Researcher: What surface does the nanobody cover on its target, Regulation of enolase 1 from Pseudomonadota?

Modeller: It covers an aromatic loop and neighbouring strands bearing aromatic and charged side chains. The structures are models, and every effect on binding is a computed judgement of the interface, not a measurement.

Researcher: Here is the target: MFEQASWLNQPTEWTLDDGTLRVTSDDKTDFWRKTSYGFIRDSGHFFGVATDGDFTAQMHVAGHYATLYDQAGLMVRIDEEHWIKCGVEFSDGQLWLSTVLTAGQSDWAVSAAPAMPNGFWLRVTVSEGVIRVQYSVDGKLWPLLRLAPFPASARYLVGPMCCTPERGGLEVAFSQFSAGPAQRKDLHDLT

And the starting nanobody: EVQLVESGGGLVQPGGSLRLSCAASGYTFSLNVMGWYRQAPGKGREFVAAILRSGDTNYADSVKGRFTISRDNSKNTVYLQMNSLRAEDTAVYYCAAARRYHDIPAYWGQGTQVTVSS

Predicted complex (target, then binder):
């Protein structure tokens, strides 16, 4: 649940009802830091829950993506220079799995996405200076999307993220959010 | 598709000024980022300055306070005012354009030589 969650860049239109967060994105919102031309954007919508150190969080995401760079997923954030956003991103007429890891500057990766007619799940685990990102289309099998260094911290913010760099009005629903102690699963245990 | 043509380069003494221009033609409606790169002999191409259609600007640290980028959206033209020029500013200056601020440049001009020497 989203207990004690708070907004970074609260959207004009949102509701939280029975554990489902519904957001309509504001116009020209993004999270991006410096890469290519040095511009910084920190205007994306992020609904963050504080952690007590290392953690695993997961969530279901469903959205009506249509415009270049429409994005929705999960963000883990320490501060404006240290964060990751992960999930899906619309580009070239289709959805891609996408991550942007920022450590002073943004490092962007995309990969082919499977069909997601009923949305998808994301799971992130931060433990001992490493972040592990998994996704699922059925809630049962959780392939690895990304493994990366991530600063060790006593506290992180984690939660729903969406942004639309080229428009407003992306409708996204975030549900089944949980955050708790970091899972101790083998990297190849896809459950 | 899109052509970028630079002008305004030349020879100038240290401390002097030059103004570069870059006119975009062709299919220009989605060029939200325009900017300048430069390449000195034997070095890689480096970022100088960029400007968004909105007017937002960013500069490389080496030119902040000395160079000013501006654009005229009605003419699809970007300008680089270079003041307090130094020998290390000697380079071929390239106009560049892209659709978005996180894209790499998609279009490049042919370059214009700027030489700063006594």

Numbering runs sequentially along each chain. What happens with T to S at position 57 in CDR2, plus H to R at position 102 in CDR3?

Modeller: Predicted binding is stronger, so this becomes the running best. Either residue at 57 only grazes target F39. R102 keeps the histidine's contacts with target W32 and Y69, gives up W108 and forms a salt bridge with E89. That pairing plausibly helps, but the mutations are not tested separately.

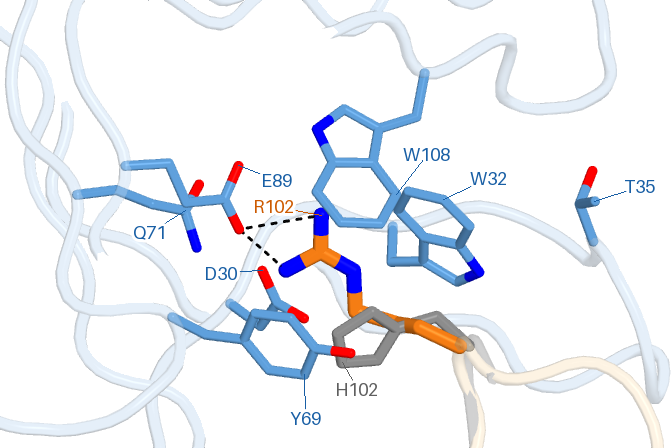
H to R at position 102 near target W32, Y69 and E89, with the old side chain gray, the new orange and target residues blue. Dashes in these pictures mark polar contacts in a single prediction; the description keeps to bonds found in a majority of the models.

Researcher: And V to E at position 33, in CDR1?

Modeller: That is a large predicted loss. V33 rests against target Y37, whereas the variant has no reliable placement. Burying a charge against that ring is probably costly.

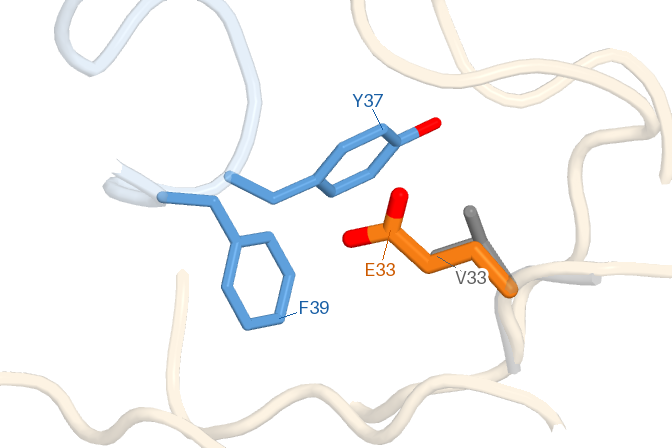
V to E at position 33, laid onto the earlier pose, near target Y37 and F39.

Researcher: What about N to Y at position 58, in CDR2?

Modeller: The modelled interface deteriorates sharply. N58 hydrogen-bonds to the backbone of target Y37 and lies against G38 and F39. With tyrosine the pose becomes uncertain, perhaps because the ring cannot fit so close to the loop.

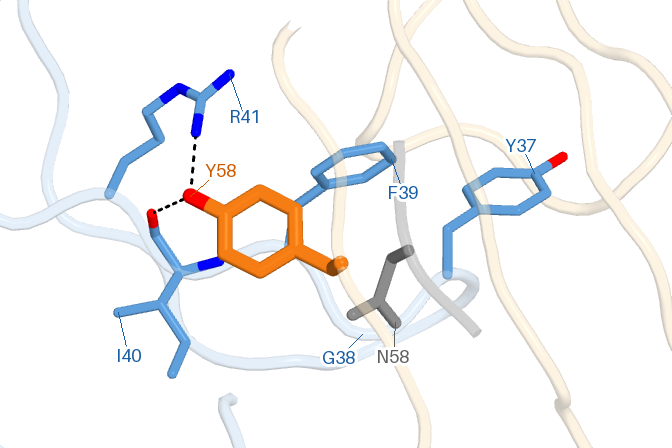
N to Y at position 58, near target Y37, G38 and F39.

Researcher: In CDR3, how do D to Y at position 103 and I to L at position 104 fare together?

Modeller: They come out behind in the prediction. Y103 keeps its backbone hydrogen bond to target Y37 and touches W108, but loses the aspartate's hydrogen bond to Y69. Position 104 still just brushes target S36 and Y37. The lost bond may matter, though neither mutation is isolated.

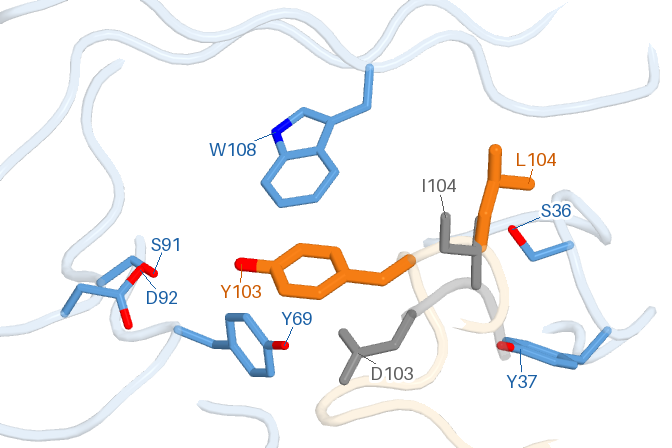
D to Y at position 103 and I to L at position 104, near target S36, Y37, Y69 and W108.

Researcher: What does N to M at position 58 do?

Modeller: Predicted binding is much weaker, with no dependable pose. Methionine is flexible, but it is longer than asparagine and presumably cannot replace its hydrogen bond to the target loop.

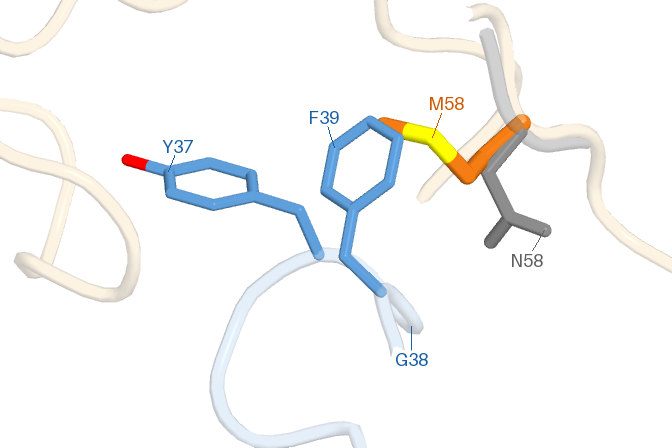
N to M at position 58, laid onto the earlier pose, near target Y37, G38 and F39.

Researcher: And S to Y at position 57?

Modeller: It is predicted to be neutral. Like serine, the ring hardly meets target F39, so its bulk appears to go unused.

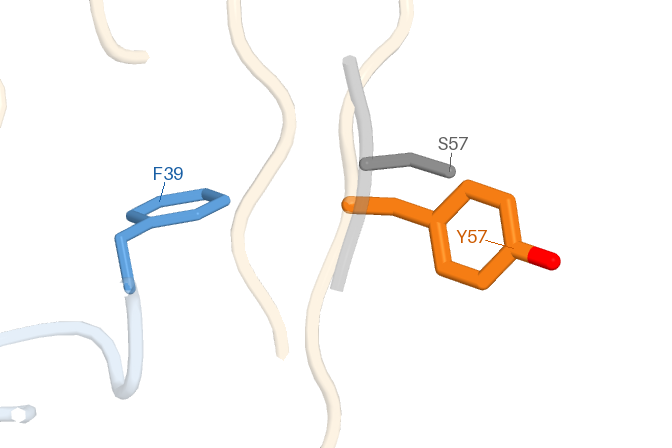
S to Y at position 57, near target F39.

Researcher: What about S to A at position 57?

Modeller: The prediction is about level. Contact with target F39 stays marginal, although binder D56 now leans on that ring. The serine hydroxyl seems dispensable, but the running best keeps it.

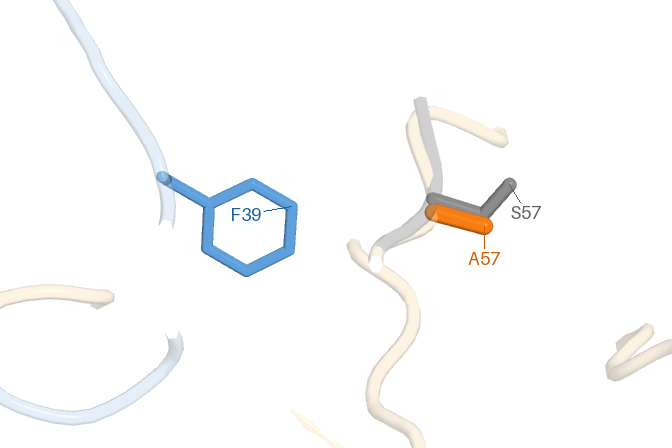
S to A at position 57, near target F39.

Researcher: How does A to G at position 98, in CDR3, fare?

Modeller: The modelled interface improves, making this the running best. Alanine only skims target Y37, while glycine hydrogen-bonds to it through its own backbone. Binder D103 loses its backbone bond to that residue, and the binder's framework Y37 gains one to the backbone of target S36. Removing the methyl may let the loop settle closer.

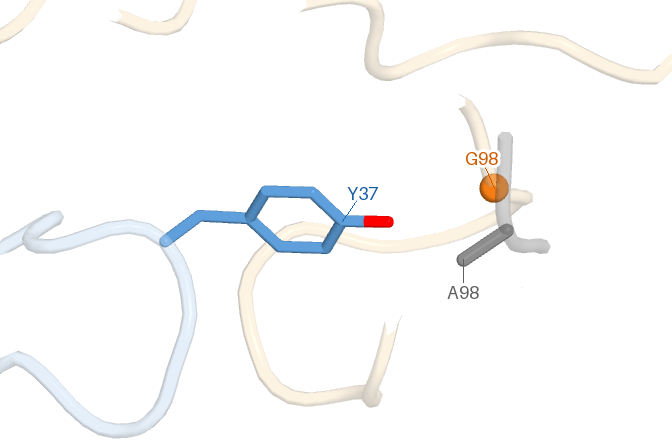
A to G at position 98, near target Y37.

Researcher: And A to I at position 50, in CDR2?

Modeller: It falls far behind in the prediction. Isoleucine touches target Y37 and F39, as alanine does, but the bond from binder G98 to target Y37 disappears. The branched side chain probably displaces that ring.

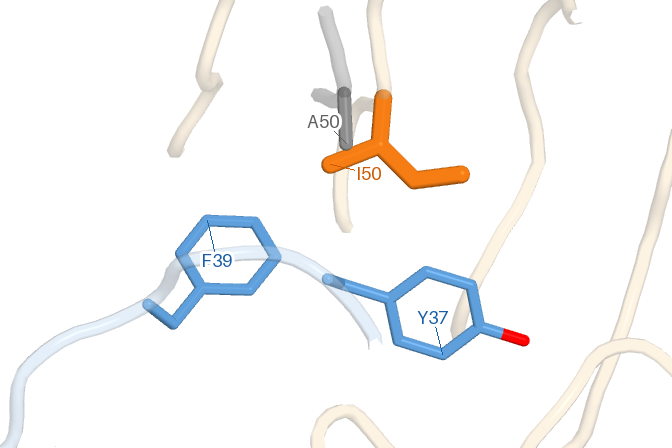
A to I at position 50, near target Y37 and F39.

Researcher: What follows from D to K at position 56, in CDR2?

Modeller: A large predicted loss follows. D56 forms a salt bridge with target R41. Lysine instead puts a positive charge beside that arginine, likely turning attraction into repulsion.

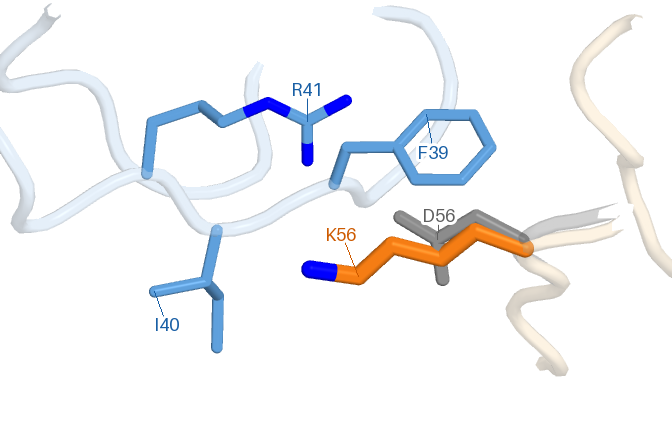
D to K at position 56, near target F39 and R41.

Researcher: And S to D at position 54, in the same loop?

Modeller: Predicted binding is essentially unchanged. Neither residue makes lasting contact with the target, so the charge apparently finds no partner.

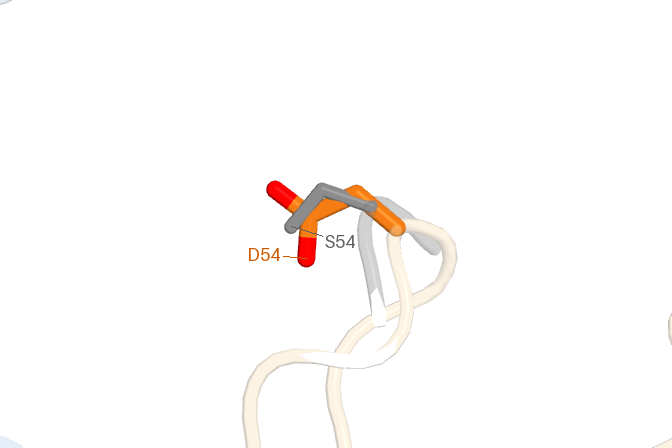
S to D at position 54, with no target residue close enough to draw.

Researcher: What about N to S at position 58?

Modeller: That is a large predicted gain, and it becomes the running best. By this stage N58 hydrogen-bonds to the backbones of target Y37 and G38. Serine keeps only the Y37 bond and still lies against G38 and F39. These contacts do not explain the gain, though a smaller polar group may fit more easily, consistent with the tyrosine and methionine results.

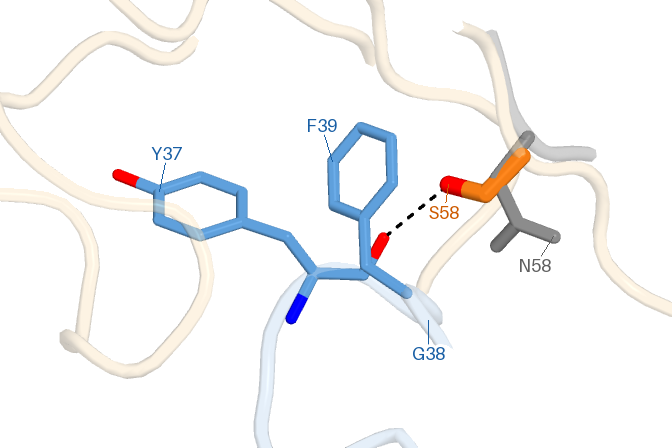
N to S at position 58, near target Y37, G38 and F39.

Researcher: How about R to S at position 100, in CDR3?

Modeller: It is predicted to be deleterious. R100 lies against target L68 and forms a salt bridge with E166. Serine loses both and touches target Y69 instead, while binder Y37 picks up contact with target Y37. Those additions apparently cannot replace the arginine's reach and charge.

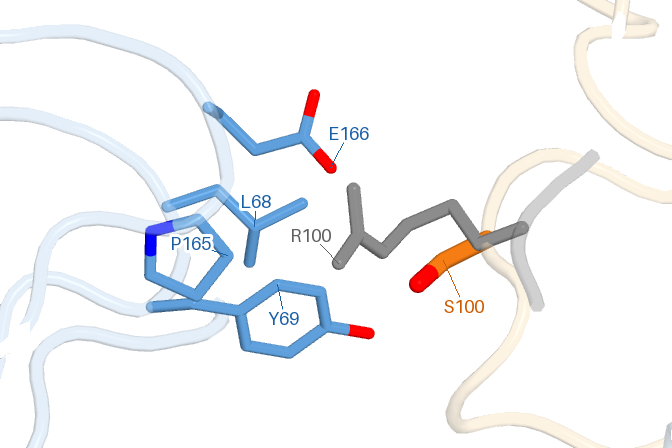
R to S at position 100, near target L68, Y69 and E166.

Researcher: And G to K at position 98?

Modeller: Predicted binding is far weaker. Glycine's backbone bonds to target Y37, whereas the lysine variant cannot be placed with confidence. A spot that prefers glycine to alanine probably lacks room for a long, charged chain.

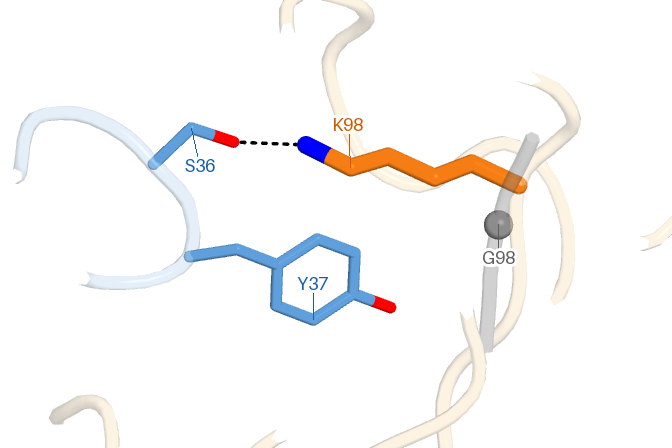
G to K at position 98, near target S36 and Y37.

Researcher: What about L to I at position 52 with S to D at position 54, both in CDR2?

Modeller: The pair is predicted to be neutral. Isoleucine takes over leucine's contact with target F39, binder D56 also meets that ring, and position 54 stays clear of the target. Either hydrophobic shape seems to serve at 52.

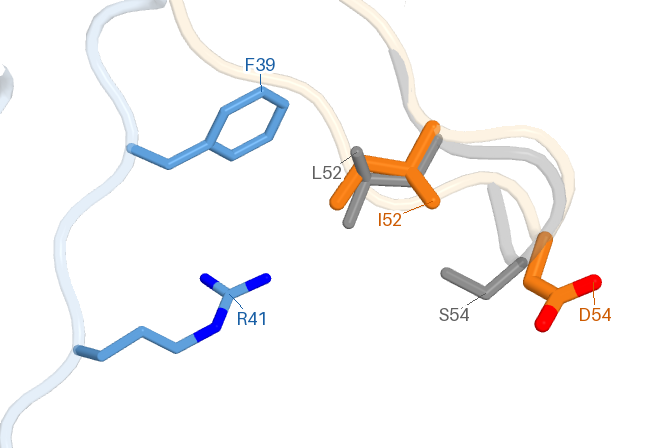
L to I at position 52 and S to D at position 54, near target F39 and R41.

Researcher: And S to D at position 57 with S to D at position 58?

Modeller: The modelled interface deteriorates greatly. Position 57 still only grazes target F39. D58 stays against target G38 and F39, but its hydrogen bond moves from the backbone of Y37 to that of I40, and binder A97 gains a backbone bond to target Y37. A charge at the sensitive position 58 is the likelier cause, though the pair leaves this unresolved.

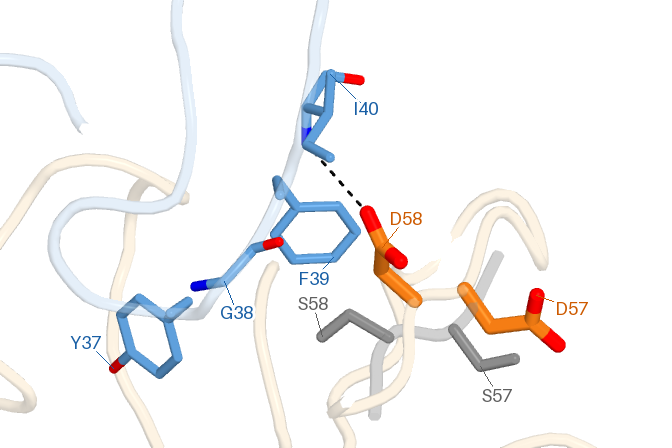
S to D at positions 57 and 58, near target Y37, G38, F39 and I40.

Researcher: Which design is best overall?

Modeller: The one carrying S57, S58, G98 and R102. It has a confident modelled interface and comes out far ahead of the start in the prediction: EVQLVESGGGLVQPGGSLRLSCAASGYTFSLNVMGWYRQAPGKGREFVAAILRSGDSSYADSVKGRFTISRDNSKNTVYLQMNSLRAEDTAVYYCAAGRRYRDIPAYWGQGTQVTVSS

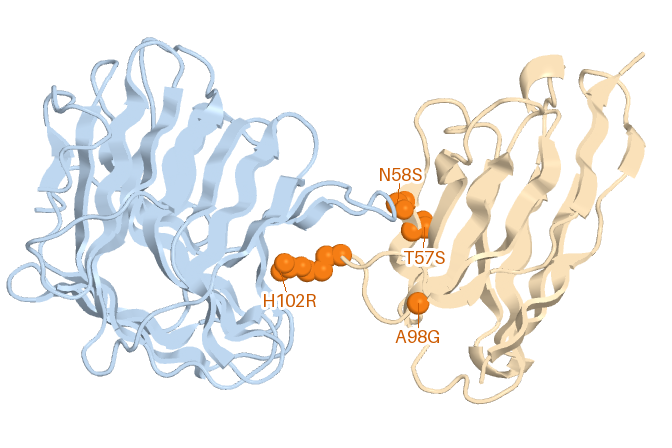
The final complex, with the target pale blue, the binder pale orange and side chains that differ from the start as orange spheres.

Researcher: So what does this target want from a binder?

Modeller: The predictions favor a close fit around target Y37 and F39. On the binder, that means hydrophobic V33, small A50, glycine at 98, a short hydrogen-bonding serine at 58, and leucine or isoleucine at 52. Binder F47, Y101 and P105 also line the interface, but are not varied.

Around that core they favor complementary charges, with binder D56 facing target R41 and R100 facing E166. Binder R102 facing target E89 and D103 bonding to Y69 also look useful, though that evidence comes from paired mutations. Binder positions 54 and 57 appear tolerant. The predictions argue against bulk at 50, 58 and 98, a negative charge at 33 and a positive charge at 56.